# Swapping side chains in a minibinder for UspA

The target is the universal stress protein UspA from Xanthomonadaceae.

Target sequence: MYRNILVATDGSELAARGVEHAATLAAGLGASLTIVTVSEPWNTALTDPSGLVGFDEFLKDYRAAAQTRADEVLAAARQAAARHGVDATTLFVAEQPPADAILETAAARGTDVVVMASHGRRGLGRLLLGSQTQAVVARSELPVLIVR

Starting binder sequence: MNSEDYVMIAIADPEYWDSLSDEELQAVIEDPDAHYTEEMEPAEVPLLFFRDVPDPVESLRNVLRAYVNQ

Structure prediction before any mutation:
């Protein structure tokens, strides 16, 4: 029996369907629900701008904006879970590739099943997923439930 | 094992599948395509993926029960 459900969200309408689905399952099973959102790393492909005036201020603004968006995403997701009677735990994981953050959080919290939303599929036995969803599916040692 | 050795199962009829024996569910896991066509999969049907889980039948049963108990 599943006891700990983890759902990832980026705040999109598609991800909101995943949160609703995970909350419904958590309510029906009496399981705990953790809602995670992840911000991408500050772009590491660029040349090191350490000589730029105001770079520290730029990073501060970048990180503050990411925190604000995460707070909004998680607040909306927690309200959705609450509409299903689920008091979800919310987590923001800053500046990591989303698949890494999701799998590491799942391991740290003793997750039994990972829920993600992803777009469609093309044909039997062949599935087109977002790149981070594909990475989670390919690397997970836990069941992964994809909501469409 | 590599990342391409996962099982993918469309959860199209959880009440029917939950009524199956464990041996019958094992058969679904071993050949998911034999028990599925695109005409049987509405767009909103969830997909279950797993790889190297200790008890695949139990993993599938847990998902089925979650849907049946809603």
């Amino acid at each position: 029996m599943y006891r700990n459900i983890l759902v990832a969200t980026d705040g999109s309408e598609l991800a909101a369907r995943g949160v609703e689905h995970a909350a419904t399952l958590a309510a029906g099973l009496g399981a705990s629900l953790t809602i995670v959102t992840v911000s991408e790393p500050w772009n590491t492909a660029l040349t090191d701008p350490s000589g730029l005036v105001g770079f520290d201020e730029f990073l501060k603004d970048y990180r503050a904006a990411a925190q604000t968006r995460a707070d909004e995403v998680l607040a909306a997701a927690r309200q959705a879970a609450a509409r299903h009677g689920v008091d979800a735990t919310t987590l923001f994981v800053a500046e990591q590739p989303p698949a890494d953050a999701i799998l590491e959080t799942a391991a740290a919290r003793g997750t039994d099943v990972v829920v993600m939303a992803s777009h469609g599929r093309r044909g039997l036995g062949r599935l087109l997923l977002g790149s981070q969803t594909q990475a989670v599916v390919a690397r997970s040692e836990l069941p992964v439930l994809i909501v469409r | 094992m590599n990342s391409e050795d996962y099982v993918m199962i469309a959860i199209a009829d959880p009440e029917y599948w939950d009524s199956l024996s464990d041996e019958e569910l094992q058969a679904v896991i071993e050949d998911p395509d034999a028990h599925y066509t695109e005409e049987m999969e509405p767009a909103e049907v969830p997909l279950l993926f797993f790889r190297d889980v200790p008890d695949p039948v139990e993993s599938l049963r847990n998902v089925l029960r979650a849907y049946v108990n809603q």

Every structure and effect described here comes from a computer prediction of the complex, and none has been measured.

## 1. p.Arg51Glu

The swap p.Arg51Glu makes a poorer predicted binder than the parent sequence, the best design so far. From a binder loop, Arg51 hydrogen-bonds to the backbone of target Ala138, which glutamate only grazes. Binder Gln70 also leaves target Thr24. Arginine can donate hydrogen bonds to backbone carbonyls and glutamate cannot, which may explain the loss.

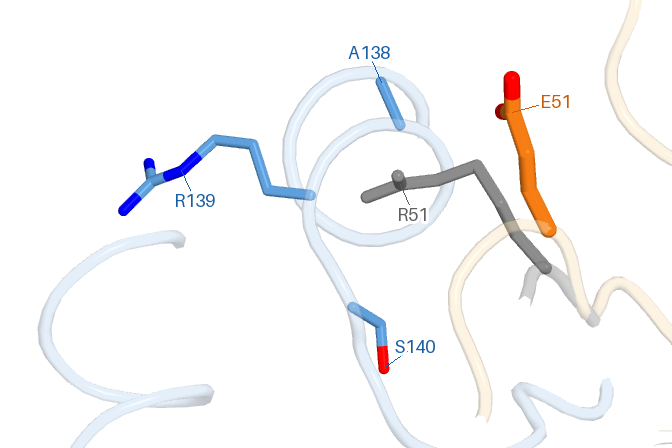
The p.Arg51Glu swap, with the old side chain in gray, the new one in orange, and target Ala138, Arg139 and Ser140 in blue. Only one of the repeated predictions is pictured each time, with dashes for its possible hydrogen bonds; the text goes by what most predictions agree on, which may be fewer bonds.

## 2. p.Glu4Asp

With p.Glu4Asp, predicted binding is essentially unchanged. Neither acidic side chain makes lasting contact with the target from this loop, so shortening it has little to disturb. Glu4 stays.

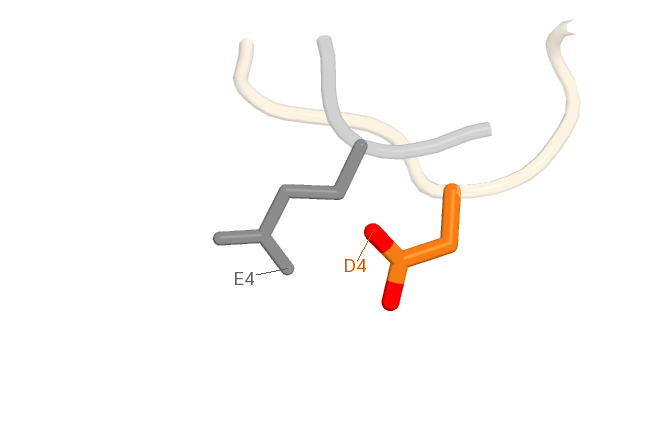
The p.Glu4Asp swap, with no target residue near enough to draw.

## 3. p.Asn69Glu

The model treats p.Asn69Glu as harmless. Both side chains only brush target Gly28 from the binder's fourth helix. Elsewhere, binder Glu41 gains a salt bridge to target Arg122, but with no overall benefit, and the swap is not kept.

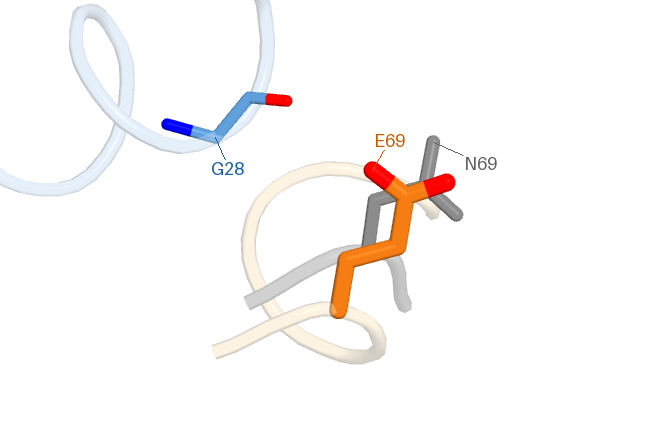
The p.Asn69Glu swap beside target Gly28.

## 4. p.Tyr67Phe

The p.Tyr67Phe mutant is less likely to bind, by the model. Tyr67, in the fourth helix, hydrogen-bonds to target His21 and rests against His21, Leu25 and Leu145. Phenylalanine lacks the hydroxyl and loses both the hydrogen bond and the Leu25 contact. This site appears to favor a ring with a polar tip.

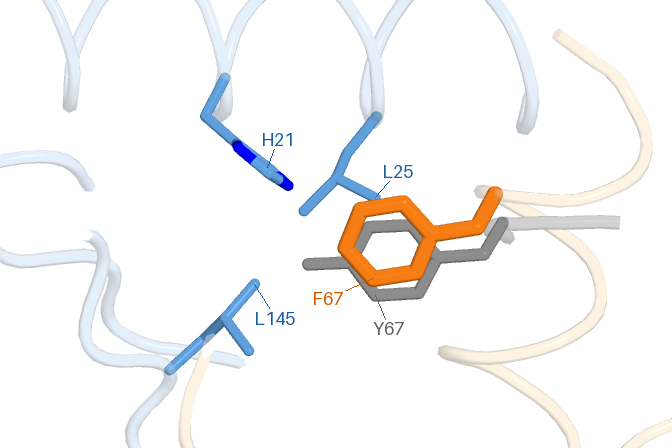
The p.Tyr67Phe swap with target His21, Leu25 and Leu145.

## 5. p.Ala66Arg

Introducing p.Ala66Arg is expected to hurt. Ala66 sits where the fourth helix meets target Leu25 and Leu29. The mutant cannot be placed reliably, so its contacts are unknown, but a long, charged side chain plausibly fits badly against these leucines.

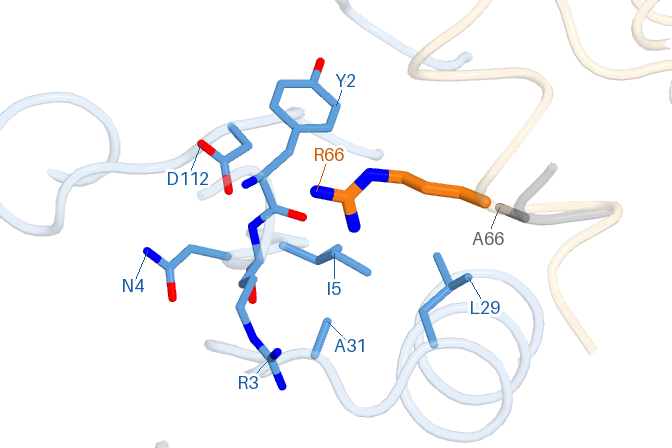
The p.Ala66Arg swap with nearby target residues, including Tyr2, Leu29 and Asp112.

## 6. p.Leu47Pro

The swap p.Leu47Pro is predicted to be very harmful. Leu47, in the binder's second strand, lies against target Leu127 and Arg148 and pairs its backbone with target Ile146. The model finds no dependable arrangement for the mutant. Proline has no amide hydrogen and suits a strand poorly, so it probably disrupts the pairing.

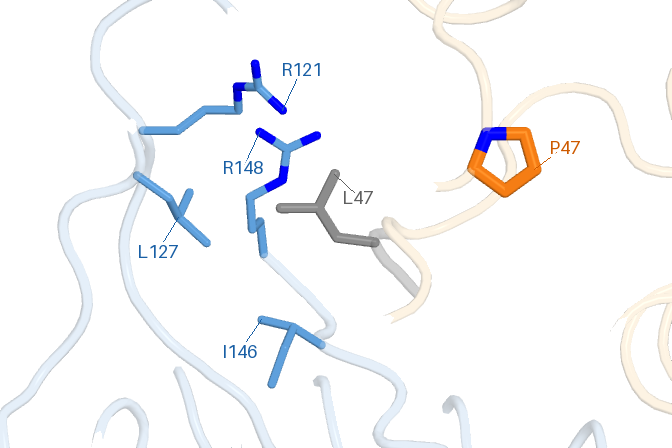
The p.Leu47Pro mutant overlaid on the parent's pose, with target Arg121, Leu127, Ile146 and Arg148.

## 7. p.Asn62Phe/p.Ala66Gln

Together, p.Asn62Phe/p.Ala66Gln give a poorer predicted binder. In the parent sequence, Asn62 meets target Met1 and Tyr2, while Ala66, a helical turn away, meets target Leu25 and Leu29. The mutant's placement is uncertain. Both swaps add bulk to the same helix face and may crowd it, though neither can be blamed alone.

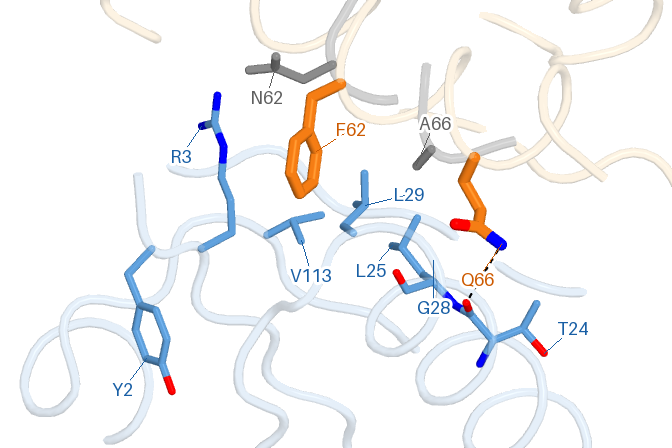
The p.Asn62Phe/p.Ala66Gln swaps with target residues including Tyr2, Leu25 and Leu29.

## 8. p.Ser3Asn/p.Pro46Lys

The pair p.Ser3Asn/p.Pro46Lys is expected to hurt. Binder position 3 has no stable target contact before or after. Pro46, just ahead of the second strand, leans on target Leu145, whereas lysine lies against target His21. Binder Arg51 gains contact with target Ala138, but binder Glu41 loses its salt bridge to target Arg148. Position 46 is the likelier cause, although it is not tested alone.

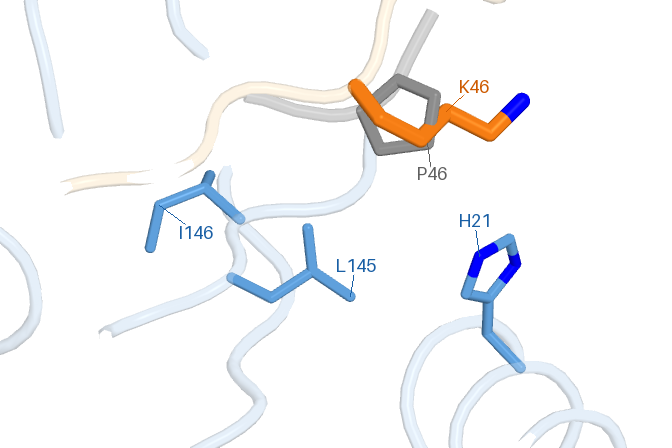
The p.Pro46Lys swap with target His21, Leu145 and Ile146.

## 9. p.Pro42Glu

With p.Pro42Glu, the design is more likely to bind, by the model. Pro42, in the third helix, only skims target Arg148, and glutamate makes no lasting target contact. The gains lie elsewhere: binder Tyr36 hydrogen-bonds to target Arg148, binder Glu41 hydrogen-bonds to the backbone of target Arg122, and binder Asn69 settles against target Gly28. Removing proline may let the helix position its neighbors better. This mutant becomes the parent sequence.

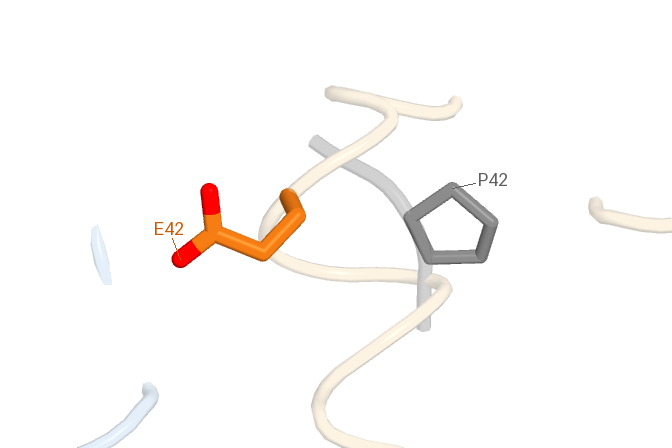
The p.Pro42Glu swap, with no target residue close enough to show.

## 10. p.Leu48Gln

The p.Leu48Gln mutant is a much poorer predicted binder. Leu48 extends from the second strand onto target Leu145, and with glutamine the model cannot settle on a bound arrangement. The side chains are similar in size, which suggests that hydrophobic character is what matters here.

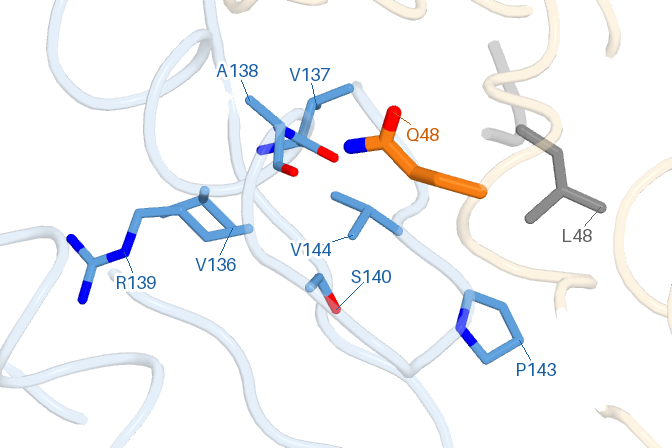
The p.Leu48Gln mutant superimposed on the parent's pose, with target residues including Val137, Pro143 and Val144.

## 11. p.Asn62Ile

The swap p.Asn62Ile makes little predicted difference. Isoleucine keeps asparagine's contacts with target Met1 and Tyr2 and also reaches target Leu29. Binder Phe50 closes on target Pro143, and binder Arg51 gains hydrogen bonds to the backbone of target Val137 and Ser140, while binder Asn69 leaves target Gly28. Extra contacts evidently need not improve a prediction. Asn62 stays.

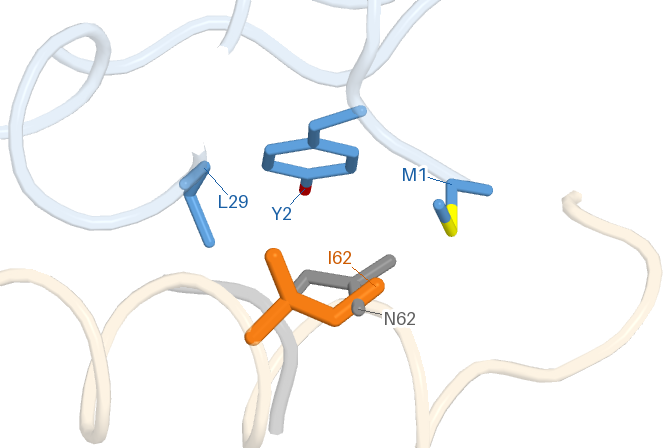
The p.Asn62Ile swap with target Met1, Tyr2 and Leu29.

## 12. p.Phe50Tyr

The model predicts p.Phe50Tyr to be harmful. At the end of the second strand, Phe50 now touches target Pro143 only lightly. Tyrosine makes fuller contact, while binder Asn69 loses target Gly28. These changes do not clearly explain the result, though the added hydroxyl finds no hydrogen-bond partner on the target.

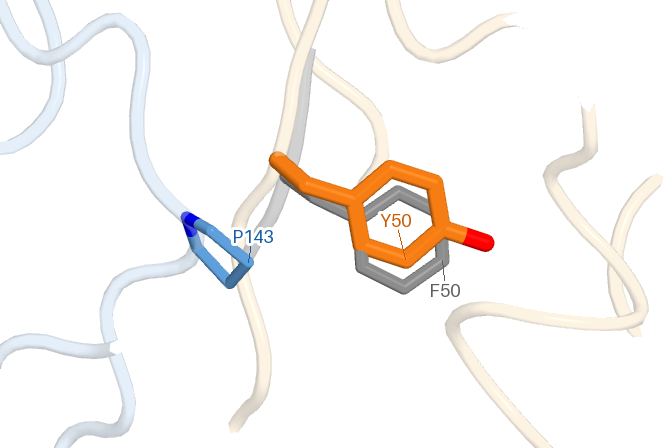
The p.Phe50Tyr swap beside target Pro143.

## 13. p.Phe49Arg

The p.Phe49Arg mutant is less likely to bind, by the model. Phe49 lies against the hydrophobic target residues Leu127, Val137 and Ile146, and its backbone pairs with target Val144. Arginine keeps that pairing, touches target Val137, Ser140 and Val144, and hydrogen-bonds to the backbone of target Val137, Ser140 and Leu142. However, it abandons Leu127 and Ile146. Binder Met8 also loses target Arg122, and binder Asn69 loses target Gly28. The new hydrogen bonds apparently cannot replace the ring's hydrophobic packing.

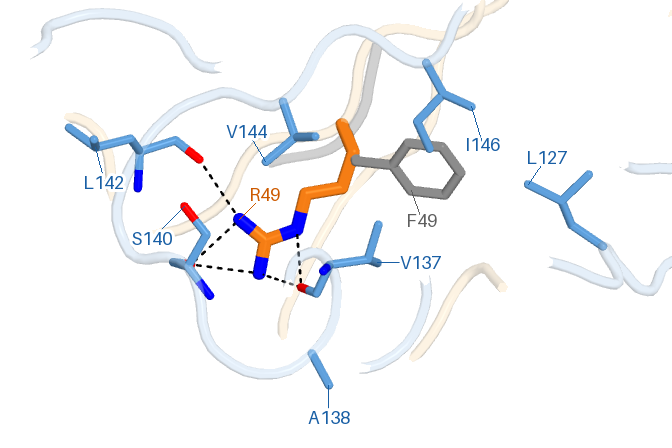
The p.Phe49Arg swap with target residues including Leu127, Val137, Ser140 and Ile146.

## 14. p.Ala66Gly

The swap p.Ala66Gly is expected to help. Alanine presses against target Leu25 and Leu29, whereas glycine only skims target Thr24, Leu25, Gly28 and Leu29. Binder Phe50 also firms up against target Pro143. Glycine usually destabilizes a helix, but here it may ease a tight fit between binder and target helices, which agrees with the poorer predictions for mutants carrying arginine or glutamine at this position. Gly66 joins the parent sequence.

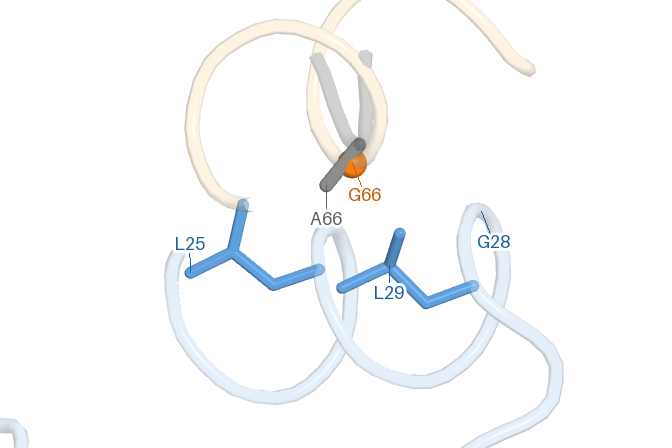
The p.Ala66Gly swap with target Leu25, Gly28 and Leu29.

## 15. p.Trp17Tyr/p.Phe50Leu

Combining p.Trp17Tyr/p.Phe50Leu yields a better predicted binder. Position 17, in the first helix, has no persistent target contact with either ring. At position 50, leucine meets target Pro143 as phenylalanine did. A smaller nonpolar side chain may suit that spot, given how tyrosine fared, but the contacts do not explain the gain and neither swap is isolated. Both are carried forward.

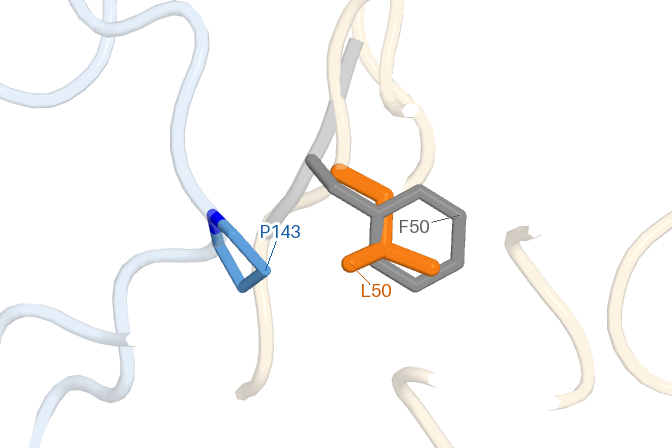
The p.Phe50Leu swap beside target Pro143.

## 16. p.Ser59Gln

Predicted binding holds about level with p.Ser59Gln. Ser59, in the fourth helix, uses its backbone to hydrogen-bond to target Tyr2. Glutamine keeps this, adds a side-chain hydrogen bond to Tyr2 and touches target Pro143. Binder Val53 gains contact with target Leu142, but binder Asn62 loses its hydrogen bond to the backbone of target Tyr2. The changes may offset one another, and Ser59 remains.

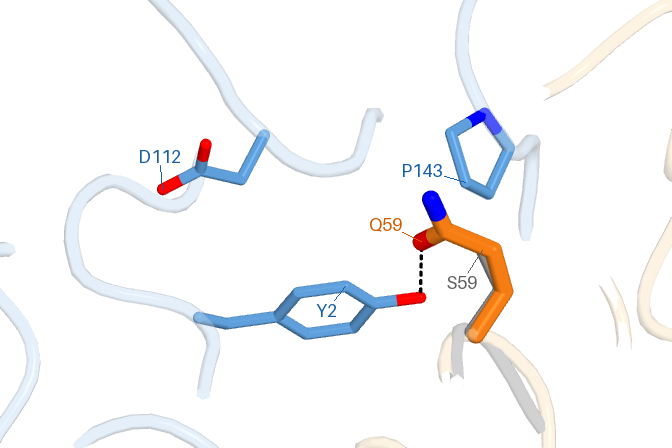
The p.Ser59Gln swap with target Tyr2, Asp112 and Pro143.

## 17. p.Pro46Ala/p.Glu58Leu

The p.Pro46Ala/p.Glu58Leu mutant is a poorer predicted binder. Proline sits firmly against target Leu145, while alanine just grazes target Leu145 and Ile146. In the fourth helix, leucine gives up Glu58's hydrogen bond to the backbone of target Met1. Binder Tyr36 and Glu41 also lose their polar links to target Arg148, and Glu41 its hydrogen bond to target Arg122. Both mutants lacking Pro46 lose the Arg148 salt bridge, so proline may hold this region in shape, though each includes another swap.

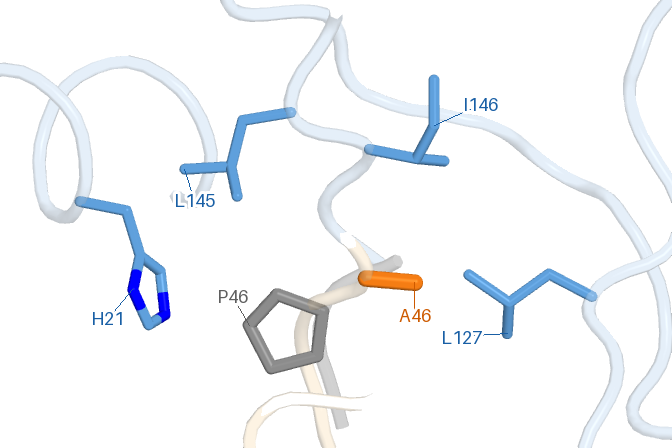
The p.Pro46Ala swap with target His21, Leu127, Leu145 and Ile146.

## 18. p.Leu48Gln

Made in the current parent sequence, p.Leu48Gln is again predicted to be very harmful. Leucine still rests on target Leu145, and the mutant again has no reliable placement. The swaps adopted in between do not appear to make up for a polar side chain at this hydrophobic contact.

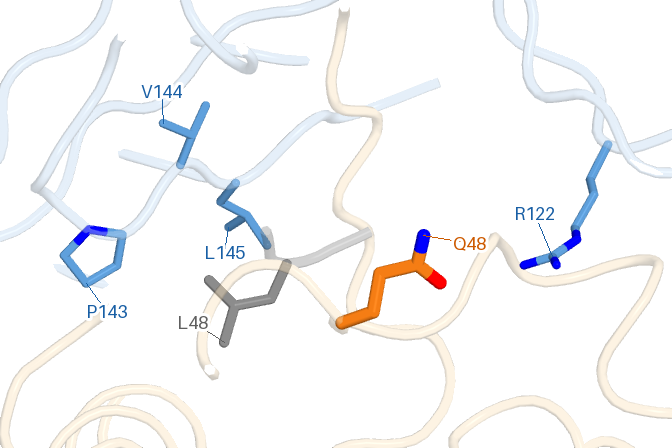
The p.Leu48Gln mutant laid over the parent's pose, with target Arg122, Pro143, Val144 and Leu145.

## 19. p.Leu47Phe

The swap p.Leu47Phe is predicted to be harmless. Phenylalanine preserves leucine's contacts with target Leu127 and Arg148 and the backbone pairing with target Ile146, although binder Tyr36 loses its hydrogen bond to Arg148. Unlike proline, a larger hydrophobic residue seems acceptable because the strand can still pair. Leu47 is retained.

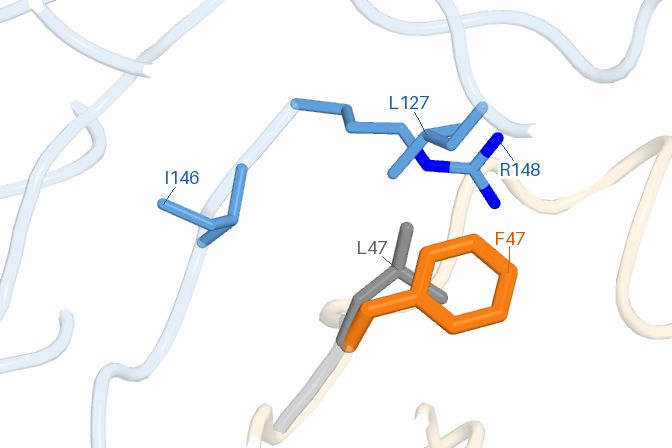
The p.Leu47Phe swap with target Leu127, Ile146 and Arg148.

## The final design

The best design is mutant 15, which carries p.Trp17Tyr/p.Pro42Glu/p.Phe50Leu/p.Ala66Gly. It is a far better predicted binder than the starting design, and its interface is modelled with confidence.

Final binder sequence: MNSEDYVMIAIADPEYYDSLSDEELQAVIEDPDAHYTEEMEEAEVPLLFLRDVPDPVESLRNVLRGYVNQ

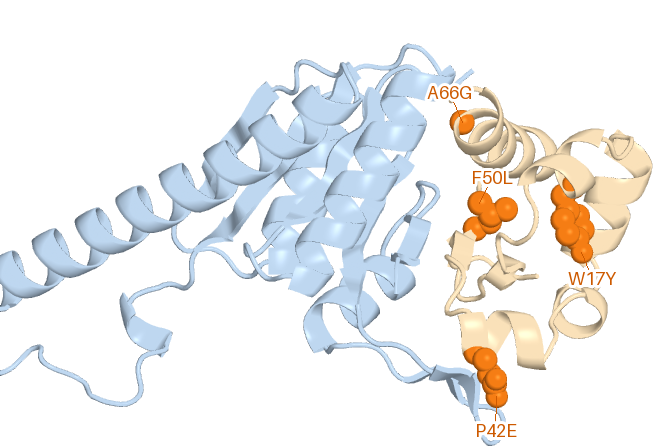
The final complex, with the target in pale blue, the binder in pale orange and the changed side chains as orange spheres.

## What this target wants

The predictions favor a binder strand that pairs with target Val144 and Ile146 and presents hydrophobic side chains. Binder position 47 accepts leucine or phenylalanine against target Leu127, position 48 favors leucine against target Leu145, and position 49 favors phenylalanine among target Leu127, Val137 and Ile146. Leucine serves at 50, though its own contribution is unresolved.

Along the binder's fourth helix, the model prefers glycine at 66, facing target Leu25 and Leu29, and tyrosine at 67 to hydrogen-bond with target His21. Positions 59 and 62, near target Tyr2, allow some variation.

Around this core, the favored design uses Arg51 to reach the backbone of target Ala138 and Ser140, and Asp33, Tyr36 and Glu41 to engage target Arg122 and Arg148. Glutamate is preferred to proline at binder position 42, probably indirectly, while Pro46 seems worth keeping.

The predictions argue most strongly against proline at binder position 47 and glutamine at 48. They also disfavor arginine at 49, tyrosine at 50, glutamate at 51, bulk at 66 and removing the hydroxyl at 67.